# Designing a nanobody against a peptidylprolyl isomerase

The target is a peptidylprolyl isomerase from Protostomia.

Target sequence: MGVTIEELSPGDGRTFPKKGQLVVVHYTGTLDNGDVFDSSRDRGVPFKFHLGKGEVIKGWEEGIAKMSVGQRARLTCSPDYAYGNRGHPGVIPPKATLRFDVELLRLE

Starting nanobody, numbered sequentially along its chain: QVQLVQSGGGLVQAGGSLRLSCAASVRSARLNVRGWYRQAPGKQRELVADITSRGRTNYADSGKGRFTISRDNAKNTVYLQMNRLKPEDTAVYYCHAPSLMRLGLEAWGQGTQVTVSS

Co-folded model of the target and the binder:
Amino acid sequence: MGVTIEELSPGDGRTFPKKGQLVVVHYTGTLDNGDVFDSSRDRGVPFKFHLGKGEVIKGWEEGIAKMSVGQRARLTCSPDYAYGNRGHPGVIPPKATLRFDVELLRLE
Amino acid sequence: QVQLVQSGGGLVQAGGSLRLSCAASVRSARLNVRGWYRQAPGKQRELVADITSRGRTNYADSGKGRFTISRDNAKNTVYLQMNRLKPEDTAVYYCHAPSLMRLGLEAWGQGTQVTVSS
Repeated sequence: MGVTIEELSPGDGRTFPKKGQLVVVHYTGTLDNGDVFDSSRDRGVPFKFHLGKGEVIKGWEEGIAKMSVGQRARLTCSPDYAYGNRGHPGVIPPKATLRFDVELLRLE
Repeated sequence: QVQLVQSGGGLVQAGGSLRLSCAASVRSARLNVRGWYRQAPGKQRELVADITSRGRTNYADSGKGRFTISRDNAKNTVYLQMNRLKPEDTAVYYCHAPSLMRLGLEAWGQGTQVTVSS
């Protein structure tokens, strides 16, 4: 229920994203069956978003806010914290739990 | 302001081939170009093909076996190779970057006309 965070490697333990900051990550997103539906690592360009501005799914808003710079973690997002009952047609099935291997690269 | 730039297309005889390309500009590098739709006169826009960043493809029945979608992640560019074209393939073709990880951010290419003469 919600988002869970499983640390894969530690961050600095003190520099955490604040509301309004530009957060810079690499991620790989997978469905329950292991299929990768999206990855910034495959594109070779980090992904950026402003925390707390509704730019990303709720699981990212809450989960990445708890990561420190340099941390790599697996976020498991329940449907309510992802794309919900509708999903995203053609990409995310309805009621999908999503897993993200996220590395918090820096804040800008 | 155009965030996806298409090239290719044009007039070709039935049985011929065309290759479409779609690139995101540097400013739009965060866009994940996903695939191609087409719209013939008087018809609704329909999916042609899409491709994930890892290369998994999906094809509409109308082009299956004749069309191949591919991508170059380094150039953030998606291609549609269309072989054995039929007059029924005549349409405006649009590339698409859906609103996925960045919510509320969707982009379409400007459209390119493909005309297949009999």

All structures and binding outcomes here are computed predictions, and none has been measured.

## 1. Position 100

Problem: Does tryptophan in place of the binder's Leu100, in CDR3, give the target a stronger partner?

Solution: No, a weaker one is predicted. Leucine nestles against the target's Phe37, Asp38, Tyr83, His88, Val91 and Ile92. Tryptophan keeps the backbone hydrogen bond to Tyr83 but loses His88 and Val91, and the binder's Arg102 loses its salt bridge to the target's Glu55. The bulky ring probably unsettles the loop.

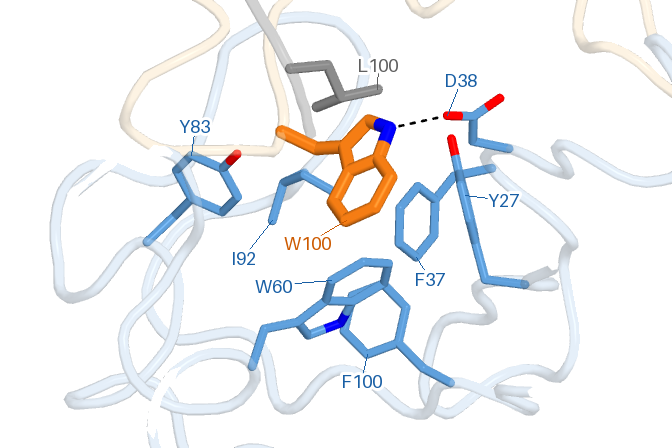
Tryptophan in place of Leu100 near Phe37, Tyr83 and Ile92, with the old side chain gray, the new one orange and target residues blue. Each close-up shows one of several predicted models, with close polar atoms joined by dashes; the discussion ignores those that don't recur across predictions.

## 2. Position 100

Problem: Is binding impaired by lysine in place of Leu100?

Solution: Yes, severely, the prediction says. No reliable bound arrangement emerges. A likely reason is the cost of burying a charge among largely hydrophobic neighbours.

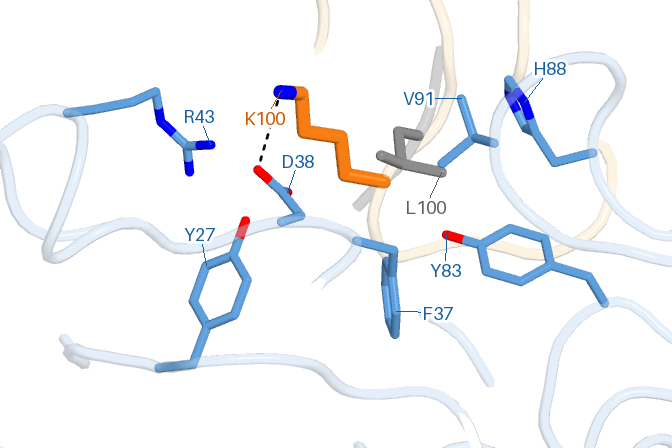
Lysine in place of Leu100, with the target's Phe37, Asp38 and Tyr83.

## 3. Position 98

Problem: Is serine in place of CDR3's Pro98 affinity-enhancing, affinity-reducing or affinity-neutral?

Solution: Affinity-enhancing, as modelled, and the mutation is carried forward. Either residue only grazes the target's His88. Elsewhere, the binder's Ala29 gains a backbone hydrogen bond to the target's Arg43, and its Val33 and Thr52 reach the target's Val91, while its Arg34 and Ser53 lose contacts. Removing proline's rigid ring may let the binder settle differently.

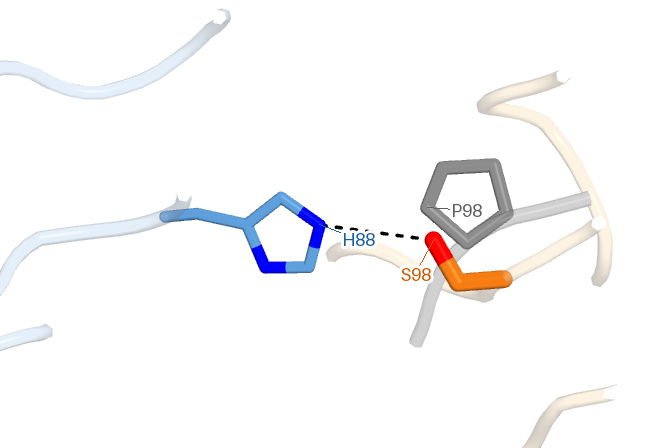
Serine in place of Pro98, beside the target's His88.

## 4. Position 103

Problem: How would you classify serine in place of CDR3's Leu103: enhancing, neutral or detrimental?

Solution: Strongly detrimental to predicted affinity. Leucine lies against the target's Glu55, Val56 and Ile57, with a backbone hydrogen bond to Glu55. Serine yields no dependable complex, probably because it is too small and polar to cover this patch.

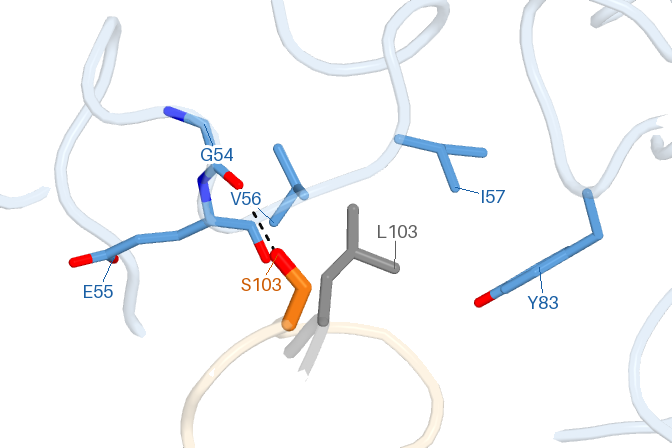
Serine in place of Leu103, with the target's Glu55, Val56 and Ile57.

## 5. Positions 28, 30 and 102

Problem: Would a variant with aspartate in place of Ser28, phenylalanine in place of Arg30 and lysine in place of Arg102 bind better or worse than the best design so far?

Solution: Better, by prediction, and all three are kept. In CDR1, position 28 makes no lasting contact either way, while Phe30 extends arginine's contact with the target's Phe47 to Arg43 and Val45. Lys102 still touches Phe47 but lacks the Glu55 salt bridge here. The broader CDR1 contact may help, though no mutation can be credited alone.

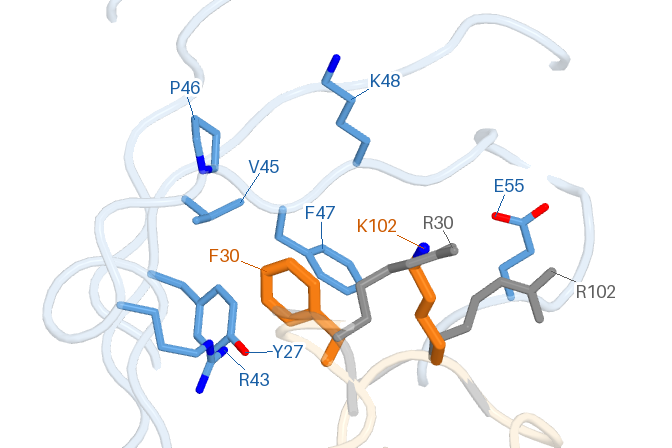
Phenylalanine in place of Arg30 and lysine in place of Arg102, near the target's Arg43, Phe47 and Glu55.

## 6. Positions 29, 54 and 101

Problem: Do leucine in place of Ala29, tyrosine in place of Arg54 and tryptophan in place of Met101 make a stronger partner?

Solution: No, the computed binding is weaker. Leu29 trades a hydrogen bond to the target's Arg43 for contact with Phe47 and Lys48. In CDR2, Tyr54 hydrogen-bonds to the target's Val36 but gives up the salt bridge to Asp42. Trp101 keeps methionine's aromatic partners, the target's Tyr27, Phe47, Trp60 and Phe100, and adds Val56 and Ile57. The binder shifts, however, and its Asn32 loses a hydrogen bond to the target's Asp38. Extra contacts need not mean a better fit.

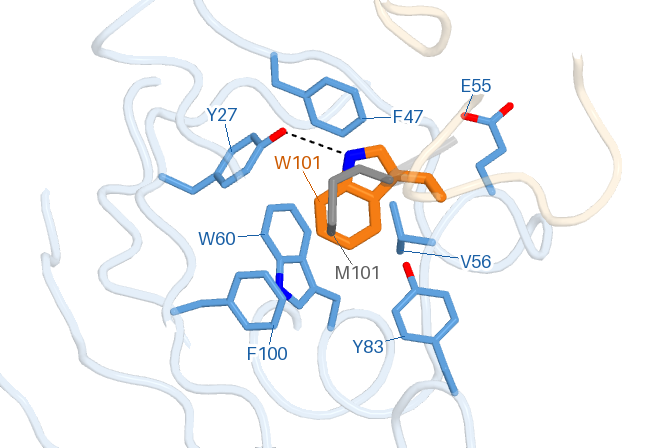
Tryptophan in place of Met101, among the target's Tyr27, Phe47, Trp60 and Phe100.

## 7. Position 100

Problem: Does phenylalanine in place of Leu100 impair binding?

Solution: Yes, impairment is predicted. The ring keeps leucine's contacts and adds the target's Ile92, but the binder's Thr52 and Arg54 lose touch with the target's Val91 and Asp38, respectively. A flat ring may fit less comfortably than a branched chain.

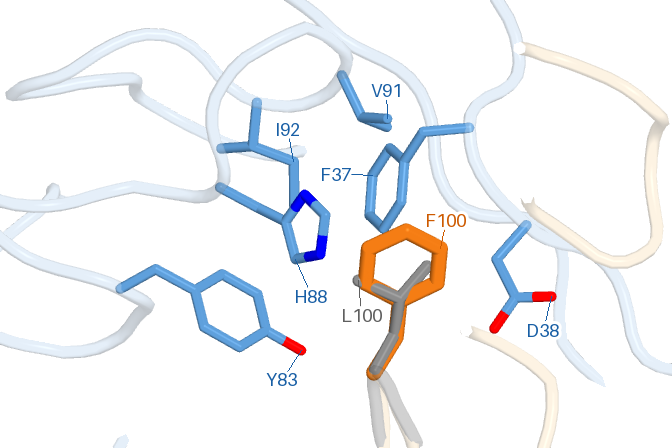
Phenylalanine in place of Leu100, near the target's His88, Val91 and Ile92.

## 8. Positions 32, 53 and 54

Problem: Together, are threonine in place of Asn32, glycine in place of Ser53 and phenylalanine in place of Arg54 affinity-enhancing, affinity-reducing or affinity-neutral?

Solution: Affinity-reducing, in the model. Thr32 loses the hydrogen bond to the target's Asp38, and Gly53 gives up a marginal contact. Phe54 spreads across the target's Val36 to Ser39 but cannot form a salt bridge with Asp42. The lost polar pairings plausibly outweigh the added surface.

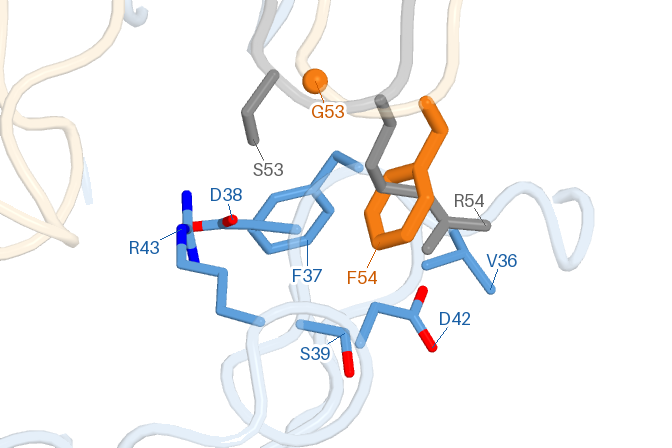
Phenylalanine in place of Arg54 and glycine in place of Ser53, near the target's Val36, Asp38 and Asp42.

## 9. Positions 56, 101 and 102

Problem: What is the effect of serine in place of Arg56, isoleucine in place of Met101 and leucine in place of Lys102?

Solution: Highly detrimental to modelled affinity. Ser56 drops faint CDR2 contacts with the target's Gly90 and Val91, and Leu102 touches its Phe47 and Glu55. The shorter Ile101 no longer reaches the target's Phe100. Incomplete filling of that aromatic pocket is a possible cause, but these mutations are not separated.

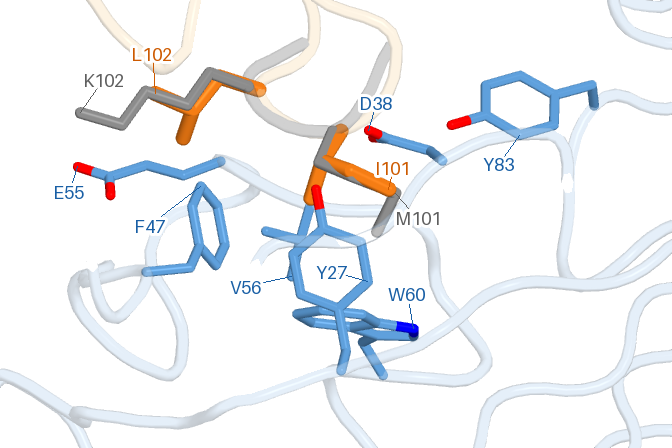
Isoleucine in place of Met101 and leucine in place of Lys102, near the target's Tyr27, Phe47 and Trp60.

## 10. Position 34

Problem: Would the binder do better or worse with methionine in place of CDR1's Arg34?

Solution: Better binding is expected, and this becomes the best design so far. Neither side chain holds a steady contact at this stage, so the effect appears indirect. The binder's Arg54 and Leu100 gain the target's Phe37, and Leu100 also rests against Tyr83. Other contacts fade, including that between the binder's Phe30 and the target's Phe47.

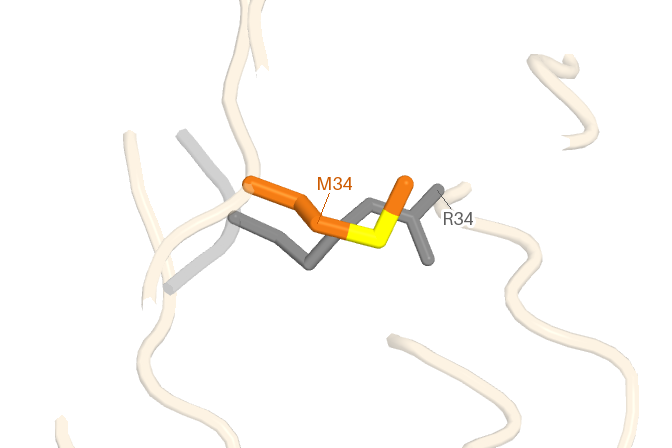
Methionine in place of Arg34, with no target residue close enough to draw.

## 11. Position 102

Problem: Does threonine in place of Lys102 give the target a stronger partner?

Solution: No, an equivalent one is predicted, and lysine stays. In the current model, lysine touches the target's Phe47 and Phe49, hydrogen-bonds to the Lys48 backbone and forms a salt bridge with Glu55. Threonine merely brushes Phe47 and Glu55, suggesting that those interactions add little overall.

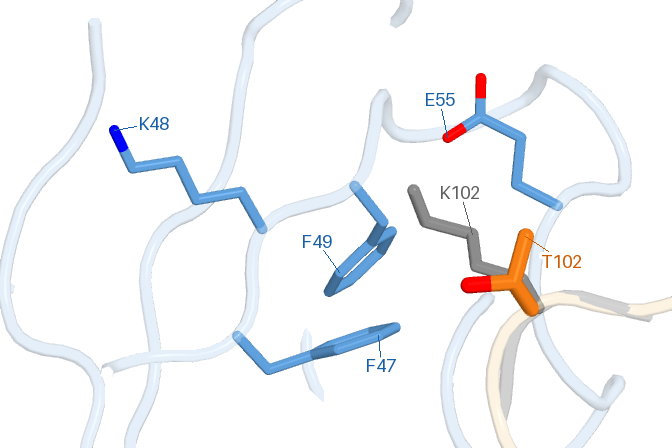
Threonine in place of Lys102, near the target's Phe47 and Glu55.

## 12. Positions 33, 98 and 99

Problem: Is binding impaired by proline in place of Val33, glycine in place of Ser98 and aspartate in place of Ser99?

Solution: Yes, according to the prediction. Pro33 sits more firmly against the target's His88 and Val91, but Gly98 loses the hydrogen bond that serine now makes to His88. Asp99 brings negative charge near the target's Asp38. Either the lost bond or the repulsion could contribute.

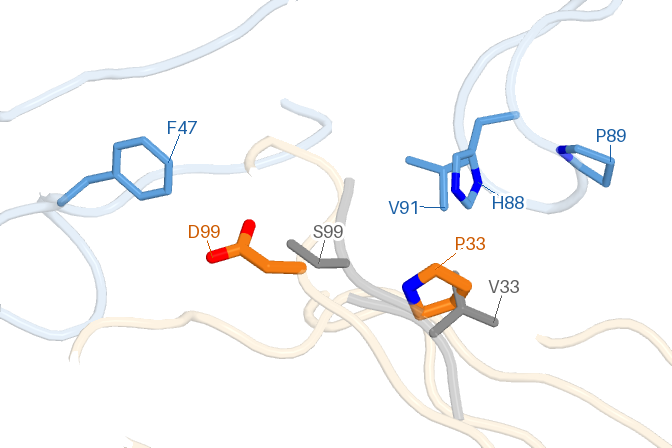
Proline in place of Val33 and aspartate in place of Ser99, with the target's His88 and Val91.

## 13. Position 30

Problem: Does glycine in place of Phe30 enhance affinity, reduce it or leave it unchanged?

Solution: It reduces predicted affinity. The ring lies against the target's Arg43, which glycine scarcely reaches, and the binder's Ser98 also loses its bond to the target's His88. An aromatic face probably suits that arginine.

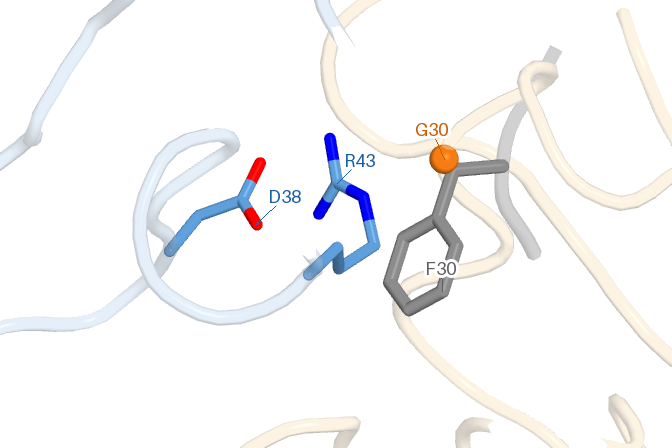
Glycine in place of Phe30, near the target's Arg43.

## 14. Position 100

Problem: Is aspartate in place of Leu100 enhancing, neutral or detrimental?

Solution: Detrimental, as computed. The backbone bond to the target's Tyr83 survives, but contact with Phe37 and Ile92 goes, and the carboxylate sits near the like-charged Asp38. Repulsion and poorer hydrophobic packing are both plausible costs.

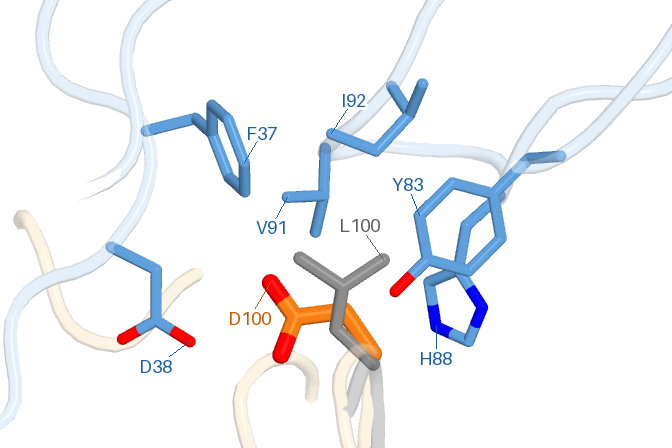
Aspartate in place of Leu100, near the target's Phe37, Asp38 and Tyr83.

## 15. Position 30

Problem: Would the variant with glutamate in place of Phe30 bind better or worse?

Solution: Worse, in the prediction. Glutamate might seem a natural partner for the target's Arg43, yet it touches Phe47 instead and forms no salt bridge. The binder's Arg54 and Leu100 also lose the target's Phe37. As with glycine, removing the ring seems costly.

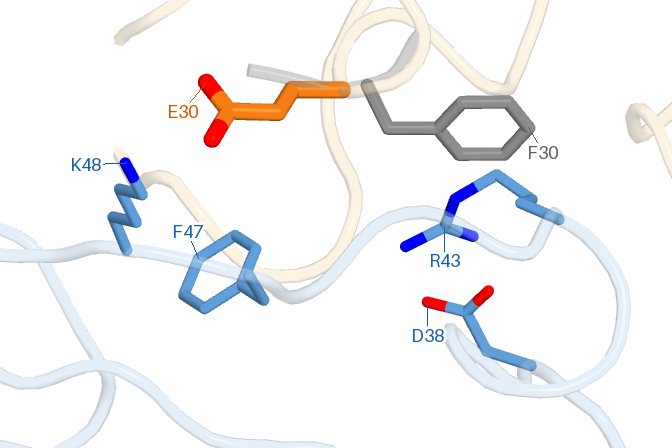
Glutamate in place of Phe30, with the target's Arg43 and Phe47.

## 16. Position 100

Problem: Does tyrosine in place of Leu100 make a stronger partner?

Solution: No, a weaker one is expected. Tyrosine adds hydrogen bonds to the target's Asp38 and Phe37 backbone, but the binder's Arg54 and Ser98 lose theirs to the target's Val36 and His88, respectively. Like the other rings here, it appears to disturb contacts elsewhere.

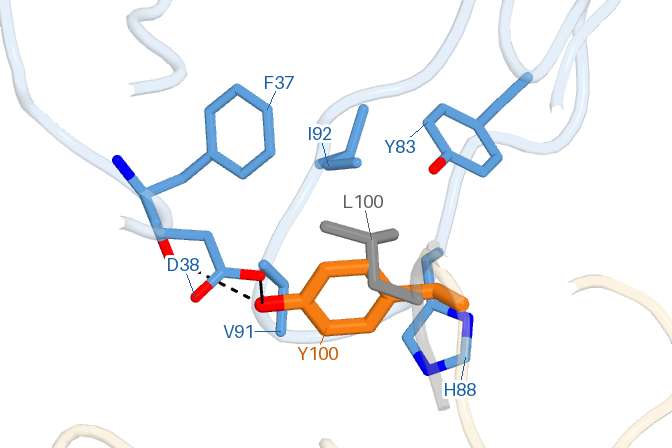
Tyrosine in place of Leu100, near the target's Phe37, Asp38 and His88.

## 17. Positions 54, 100 and 103

Problem: Is binding impaired by lysine in place of Arg54, phenylalanine in place of Leu100 and aspartate in place of Leu103?

Solution: Yes, predicted binding falls sharply, and no credible complex is found. Phenylalanine alone was already unfavorable, and Asp103 would put charge on the target's Val56 and Ile57 patch, beside the acidic Glu55. Lysine's share cannot be separated.

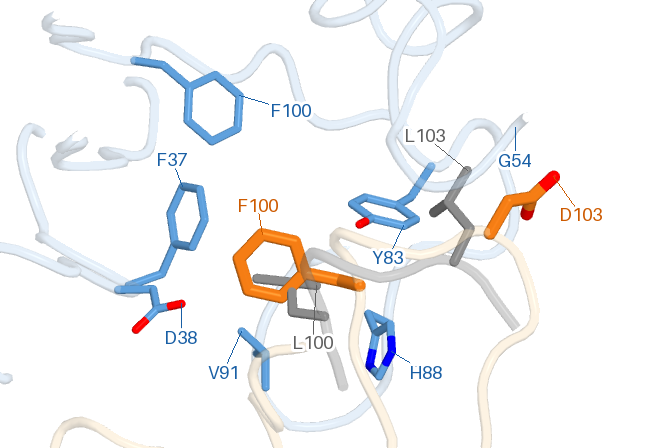
Phenylalanine in place of Leu100 and aspartate in place of Leu103, with the target's Phe37, Tyr83 and Val91.

## What this target wants

The best design overall is variant 10, carrying Asp28, Phe30, Met34, Ser98 and Lys102. It is predicted to bind far better than the start, with moderate confidence in the modelled interface.

Final sequence: QVQLVQSGGGLVQAGGSLRLSCAASVRDAFLNVMGWYRQAPGKQRELVADITSRGRTNYADSGKGRFTISRDNAKNTVYLQMNRLKPEDTAVYYCHASSLMKLGLEAWGQGTQVTVSS

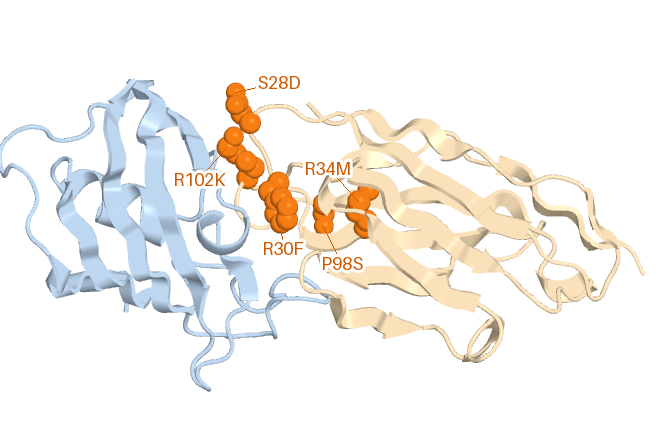
The final complex, with the target pale blue, the binder pale orange and side chains that differ from the start as orange spheres.

The predictions favor a hydrophobic, aliphatic core in CDR3. Leu100 fits among the target's Phe37, Tyr83, His88 and Ile92, and outperforms every replacement tried. Leu103 covers the target's Val56 and Ile57. Met101 reaches into the pocket formed by the target's Tyr27, Phe47, Trp60 and Phe100, although it was only changed alongside other residues.

Around that core, they favor an aromatic residue at binder position 30 against the target's Arg43, serine at 98 by the target's His88, and methionine over arginine at 34. On evidence from combined mutations only, they also favor keeping the binder's Asn32 and Arg54 as polar partners for the target's Asp38 and Asp42. Position 102 tolerates threonine as well as lysine.

They disfavor rings or charges at binder position 100, small polar residues at 103, and probably negative charge near the target's Asp38.